Side-chain replacements in a nanobody against a bacterial CheW-like domain

The surface that this nanobody covered, on a bacterial CheW-like domain-containing protein, was built mostly from β-strands, with a short helical stretch and some loop residues alongside. It offered exposed backbone and a run of hydrophobic side chains, bordered by glutamates and lysines. All structures and effects on binding described here were computed, not measured, so however reasonable they seem, they remain predictions.

Target sequence: MMFLYVRVGNRDVALRLEDVEEVVKKKTLTPIPLSPPGFEGVMLLRGSPVPVYSLSSIMGEEKGEGKIVVVLKEKRGLLVDEVLGIKKGEPTPLSGSELASGTLGDTVVLDIEKIKRRIKW

Starting nanobody: QVQLVESGGRLVQTGGSLRLSCAASGDTSSAPLMGWFRQAPGKEREFVAAILIGIDSTYYADSVAGRFTISRDNAKNTVALQMNSLKPEDTAIYYCAARAKGRDGRVSWYWGQGTQVTVSS

Predicted complex (target, then binder):
Amino acid sequence: MMFLYVRVGNRDVALRLEDVEEVVKKKTLTPIPLSPPGFEGVMLLRGSPVPVYSLSSIMGEEKGEGKIVVVLKEKRGLLVDEVLGIKKGEPTPLSGSELASGTLGDTVVLDIEKIKRRIKW
Amino acid sequence: QVQLVESGGRLVQTGGSLRLSCAASGDTSSAPLMGWFRQAPGKEREFVAAILIGIDSTYYADSVAGRFTISRDNAKNTVALQMNSLKPEDTAIYYCAARAKGRDGRVSWYWGQGTQVTVSS
């Protein structure tokens, strides 16, 4: 299984590449009044609106530069600081985590379905 | 739909160099990731190198880092893999790959037919 490794604040995490539609530089985000915590705004990607959420905020991590958007298949973006690499791996399952499904060595694999529930996508 | 055609595979001696090329055609404007994978006899297909188009960044498997260079030519819609300091362990069928939207609007992997690279001792 292929994974996208990203930096969020001072932490590295992995996303399943199958959940990723594309990775783009952050563009202008249009804020929406009364949006929930962690919502950064709407980015236009080739004319289509993409709601963008701060992964650092979702994880309770310190904010970094937040210069890259990972666009998911559900047409939502996760704001991250850096893309570190693409690697094949077999995660060790992790139970009881509110956001993760497993680990790849010391790196946590985030579960997009759990993230969706956290932020009420 | 994205179609990929590899070329350039041949027999080379250990320590030699080789350049593979991949011509992409069809709906390539929606190919946010292009790269190279390889499969040696009796082994699973493994990641070699990729370009994330939306952030103009390159990534490599540890086994080839520093020896291989992936590059893209937007004018010719081609992706190349420059392979230096070749080892017998690099012997494999090399596949060009892209993650792109299909006609169903979903992002999936598209593969070329492969090109054989053989590194003799």

Residues are numbered sequentially along each chain, not by an antibody numbering scheme. In the starting model, the nanobody's CDR2 covered the hydrophobic strands: L52 lay against target V23 and I86, I55 against V23, V24, K25 and V83, and Y59 along V83, L84 and G85. From CDR1, P32 touched target E22 and L33 touched I86.

In CDR3, R99 hydrogen-bonded to the backbone of target L17 and V20, W109 rested on L17, and K101 and V107 met E21, the lysine through a salt bridge. The framework also took part, with F37 and F47 against target M2, F47 against I86, and E44 in a salt bridge with K88. Each step below made one replacement in the best design so far and was compared with that design.

Step 1. L33→M left the predicted affinity about the same. The CDR1 leucine had leaned on target I86, whereas the methionine lay against L17, and the nanobody's L52 lost its contact with target V23. Methionine is a flexible hydrophobic residue of similar size to leucine, and it seems to have traded one nonpolar partner for another without a net gain. The starting design was retained.

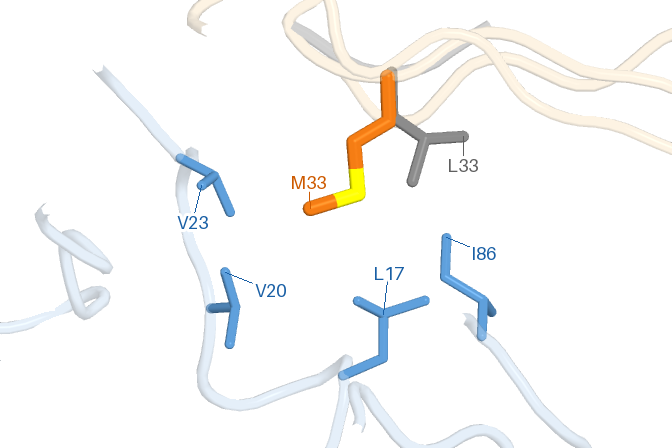
L33→M near target L17, V20, V23 and I86, with the old side chain in gray, the new one in orange and target residues in blue. In every panel, a dashed line is a polar contact in that particular model; only those that persist from model to model count as bonds in the text.

Step 2. With S29→A, the design ranked higher. Neither serine nor alanine at this CDR1 position made a steady contact with the target, so direct contacts do not explain the gain, although losing the hydroxyl may have altered the loop's preferred shape. This became the best design so far, and A29 was carried forward. In its model, L33 lay against target L17, I55 also reached I68, and R99 also bonded to the backbone of E18.

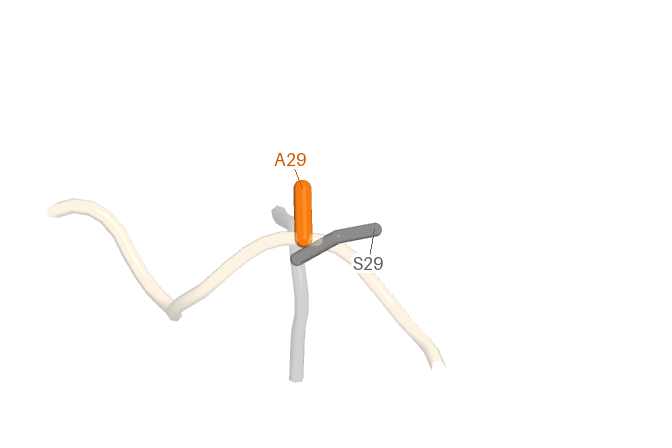
S29→A, with no target residue close enough to be drawn.

Step 3. L33→F was predicted to bind far worse. The phenylalanine touched target I86 in place of the leucine's partner, L17. That switch alone hardly explains the loss, since the starting leucine had also touched I86. Given that methionine was tolerated in the starting design, a reasonable inference is that this site can take a pliable aliphatic chain more easily than a broad, rigid ring. L33 stayed.

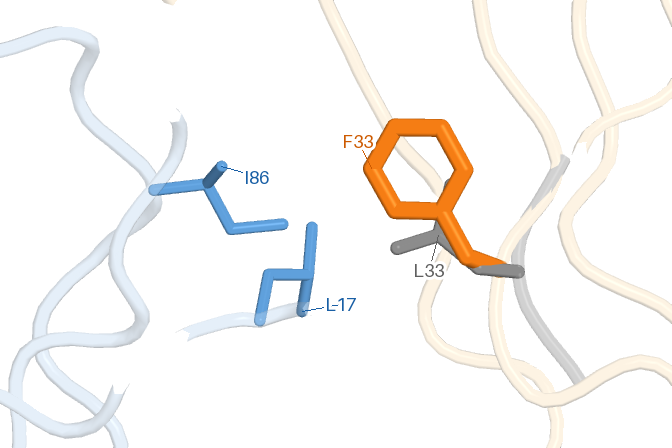
L33→F, shown with target L17 and I86.

Step 4. Predicted affinity decreased sharply with G54→S. This CDR2 glycine had only grazed target V23, V24 and K25, while the serine hydrogen-bonded to the backbone of V23 and pressed against V24. Elsewhere, L52 lost target I86, R99 lost its bond to the E18 backbone, and L33 moved from L17 to I86. Glycine permits close approach and backbone angles that other residues resist, so even a small side chain may have shifted the loop. The new hydrogen bond did not make up for the cost, and G54 was kept.

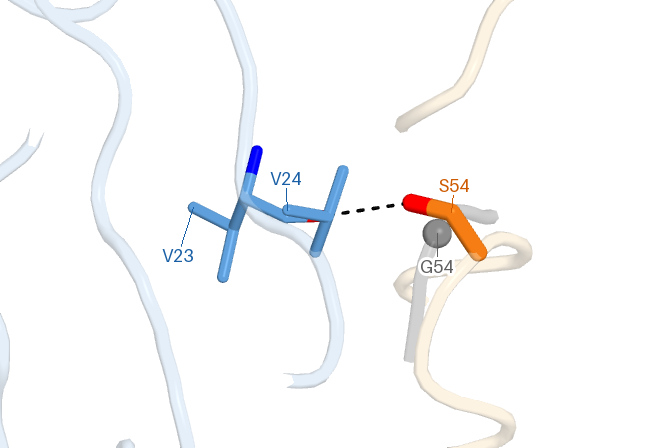
G54→S beside target V23 and V24.

Step 5. L52→R ranked far lower. The CDR2 leucine had bridged target V23 and I86, and with arginine the nanobody could not be placed on the target with confidence. A charged guanidinium group needs water or polar partners, and these two hydrocarbon side chains offer neither. That mismatch is a likely cause, and the leucine remained.

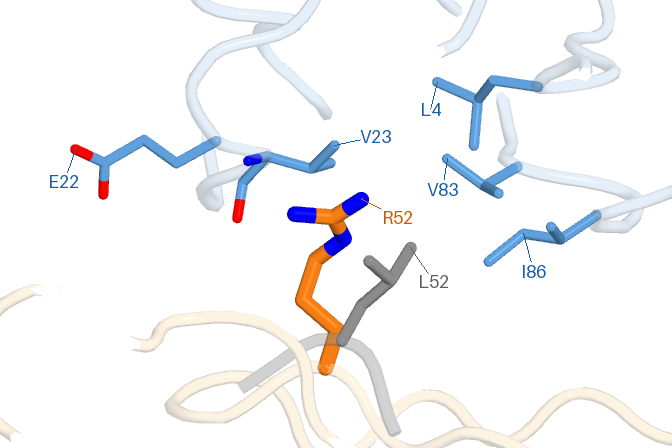
L52→R laid onto the earlier design's pose, with target L4, E22, V23, V83 and I86.

Step 6. A50→I was expected to hurt binding. The alanine in CDR2 had been at the edge of contact with target I86, and isoleucine made proper contact with it. However, the nanobody's Y59 lost both its hydrogen bond to the V83 backbone and its contact with L84, and I55 lost I68. The larger, branched side chain may have acted as a wedge, gaining one contact while lifting other CDR2 residues away. The alanine was retained.

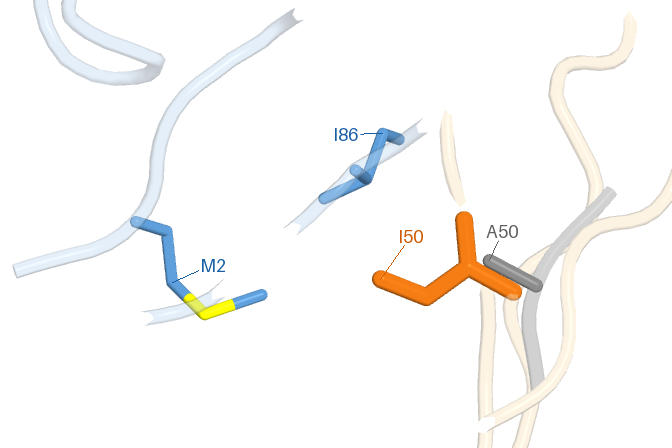
A50→I, shown with target M2 and I86.

Step 7. Y59→G brought a large decrease in predicted affinity. The CDR2 tyrosine had stretched along target V83, L84 and G85 and hydrogen-bonded to the backbone of V83. The glycine variant had no reliable binding arrangement. Tyrosine combines a flat ring that can cover a strand with a hydroxyl that can bond to its edge, and removing the side chain presumably gave up both benefits. Y59 stayed in place.

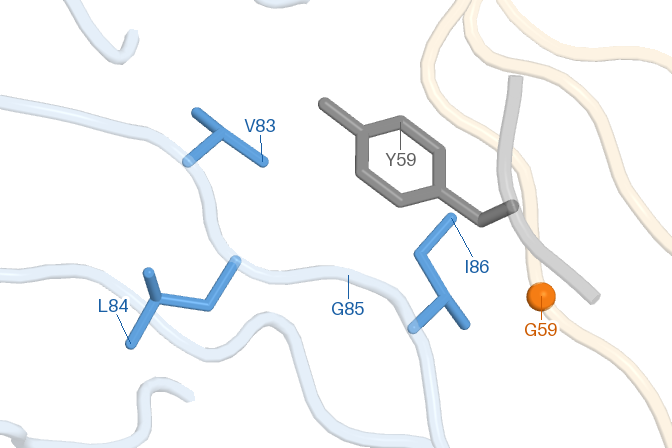
Y59→G next to target V83, L84, G85 and I86.

Step 8. After I55→L, the nanobody was predicted to bind much worse. The leucine touched the same target residues as the CDR2 isoleucine had: V23, V24, K25, I68 and V83. The differences lay nearby, where L52 lost target V23 and Y59 lost its bond to the V83 backbone. These isomers differ in where they branch, and isoleucine's branch next to the backbone may have seated the loop in a way that leucine could not. The replacement was dropped.

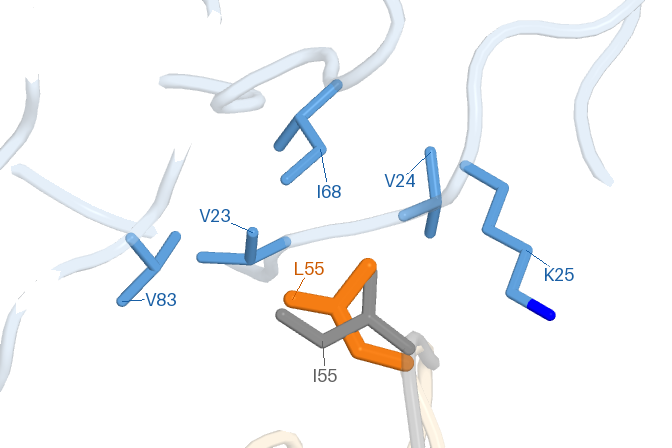
I55→L among target V23, V24, K25, I68 and V83.

Step 9. The design carrying R99→G ranked much lower. In CDR3, the arginine had rested against target L17 and hydrogen-bonded to the backbone of L17, E18 and V20. With glycine, the modelled placement became uncertain. Arginine can donate hydrogen bonds to several backbone carbonyls at once, and this apparently outweighed any repulsion from the nearby positive charge of target K73. R99 was kept.

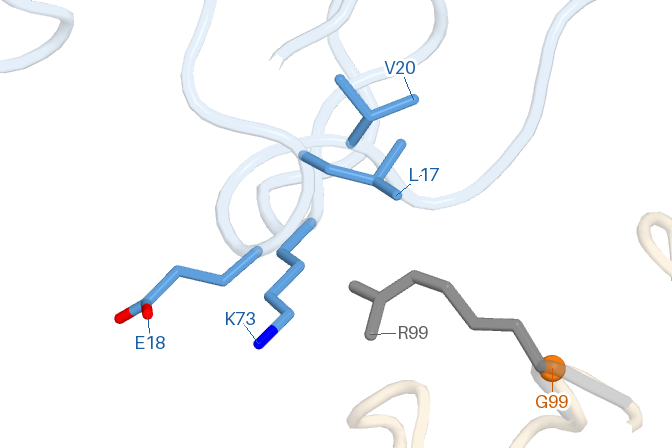
R99→G laid onto the earlier design's pose, with target L17, E18, V20 and K73.

Step 10. I55→F was expected to hurt badly. The isoleucine had nestled among target V23, V24, K25, I68 and V83, but the phenylalanine variant yielded no trustworthy complex from which to read contacts. The ring may have been too large for the site. Since leucine had also fared poorly, hydrophobicity was evidently not enough, and shape probably mattered as well. The best design so far was unchanged.

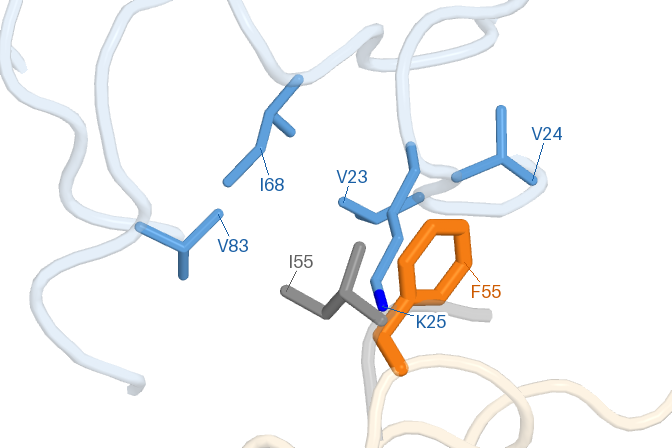
I55→F laid onto the earlier design's pose, with target V23, V24, K25, I68 and V83.

Step 11. For R99→H, predicted affinity decreased steeply. No dependable pose emerged to replace the one in which arginine bonded to the backbone of target L17, E18 and V20. Histidine can form hydrogen bonds, but it is shorter, usually uncharged and less able to span several acceptors. Taken with the glycine result, this suggested a need for arginine's reach and its array of donors, and the arginine remained.

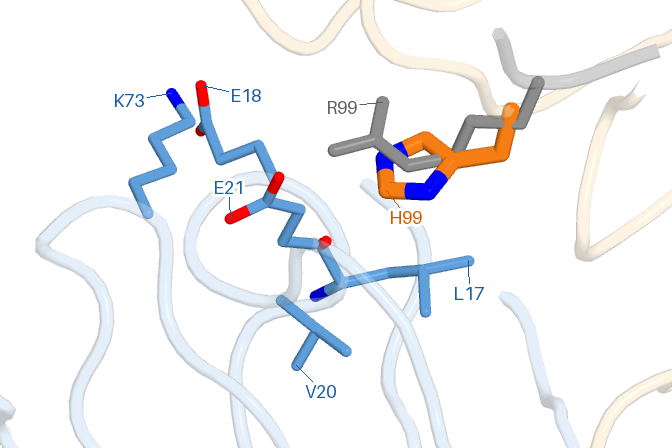
R99→H, shown with target L17, E18, V20, E21 and K73.

Step 12. I55→Y ranked far below the best design so far. As with phenylalanine, the nanobody's position on the target was left in doubt. Tyrosine would bring both a bulky ring and a polar hydroxyl to the largely nonpolar site around target V23 and V83. Leucine, phenylalanine and tyrosine all lack isoleucine's compact β-branched shape, which may be their shared disadvantage. I55 was retained.

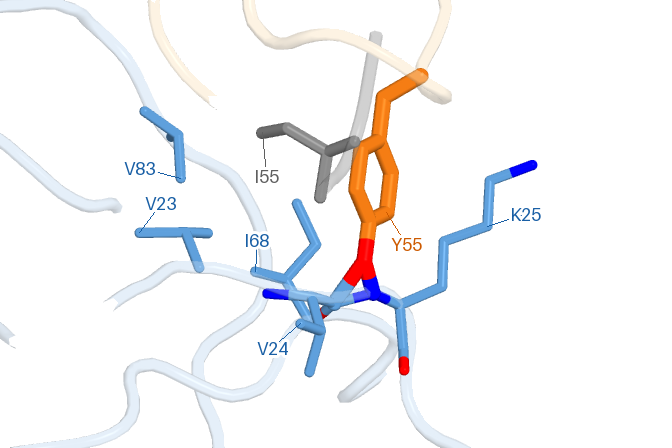
I55→Y among target V23, V24, K25, I68 and V83.

Step 13. L52→F made little difference to predicted binding. The phenylalanine preserved the leucine's contacts with target V23 and I86 and extended to L4. There seemed to be room for a ring here, which suggests that arginine's problem had been charge more than size. The added contact brought no clear advantage, so the design kept L52.

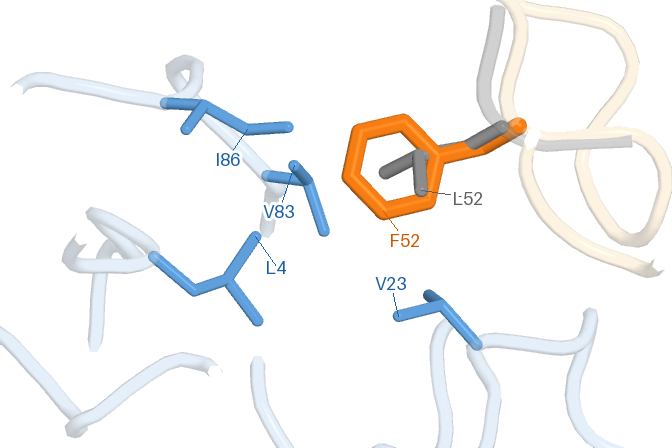
L52→F, shown with target L4, V23, V83 and I86.

Step 14. Y59→W was predicted to bind considerably worse. Tyrosine's fit along target V83, L84 and G85 gave way to a complex that could not be modelled with confidence. Tryptophan is aromatic too, but it is wider and has its hydrogen-bond donor in a different place. With both glycine and tryptophan ranking far lower, the site appeared to favor tyrosine's particular outline and hydroxyl, and Y59 stayed.

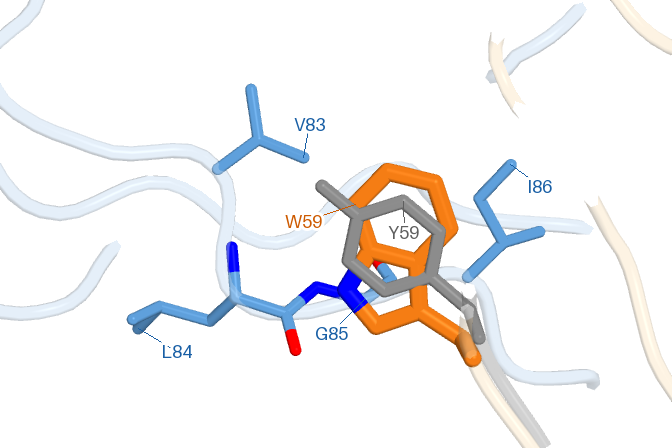
Y59→W next to target V83, L84, G85 and I86.

Step 15. P32→S produced a large increase in predicted affinity. The CDR1 proline had simply rested against target E22, while serine kept that contact and added a hydrogen bond to the backbone of E21. The backbone of the nanobody's V107 also gained a hydrogen bond to target K73. Meanwhile, L33 lost L17, I55 lost I68, and R99 lost its bond to E18. Proline has no hydrogen-bond donor and restricts the backbone, so serine may have helped both by bonding and by letting the loop settle differently. S32 was carried forward.

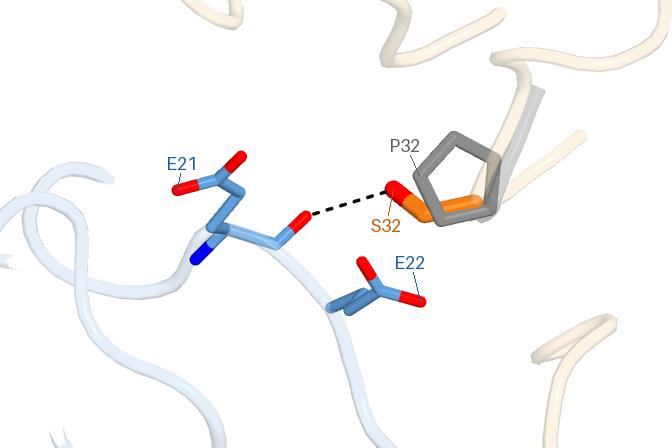
P32→S beside target E21 and E22.

The best design overall carried S29→A + P32→S. It ranked far higher than the starting nanobody, and its interface was predicted with confidence.

Final nanobody: QVQLVESGGRLVQTGGSLRLSCAASGDTASASLMGWFRQAPGKEREFVAAILIGIDSTYYADSVAGRFTISRDNAKNTVALQMNSLKPEDTAIYYCAARAKGRDGRVSWYWGQGTQVTVSS

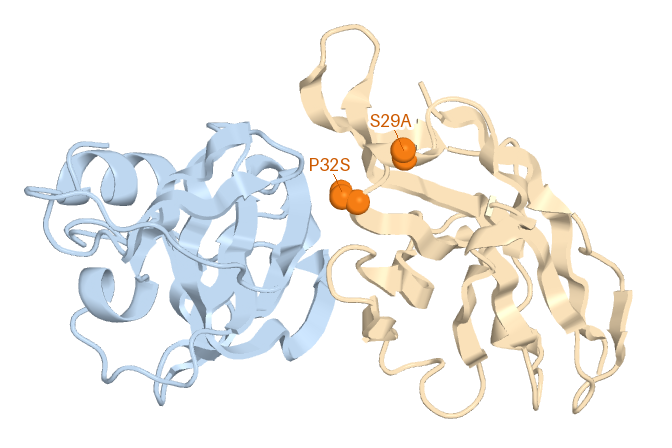
The whole final complex, with the target in pale blue, the nanobody in pale orange and the side chains that differ from the start as orange spheres.

Against this target, the predictions favor a closely fitted CDR2 over the hydrophobic strands. That means isoleucine at nanobody position 55 against target V23, V24, K25 and V83, tyrosine at 59 along V83 to G85, and a nonpolar residue at 52, either leucine or phenylalanine, across V23 and I86. They also favor hydrogen bonds to the target's exposed backbone, from Y59 to V83, from R99 to L17 and V20, and from a small polar S32 to E21. Alanine was preferred to serine at nanobody position 29, for reasons the contacts left open. The nanobody's F37, F47, V107 and W109 and the salt bridges from E44 and K101 persisted in the final model, but were never varied.

The predictions argue against added bulk at nanobody positions 50 and 54, a ring at 33, a positive charge at 52, and any of the replacements tried at 55, 59 and 99. A new contact was not enough by itself: the modelled interface rewarded side chains whose shape and polarity suited their site and that left the main CDR2 and CDR3 anchors in place.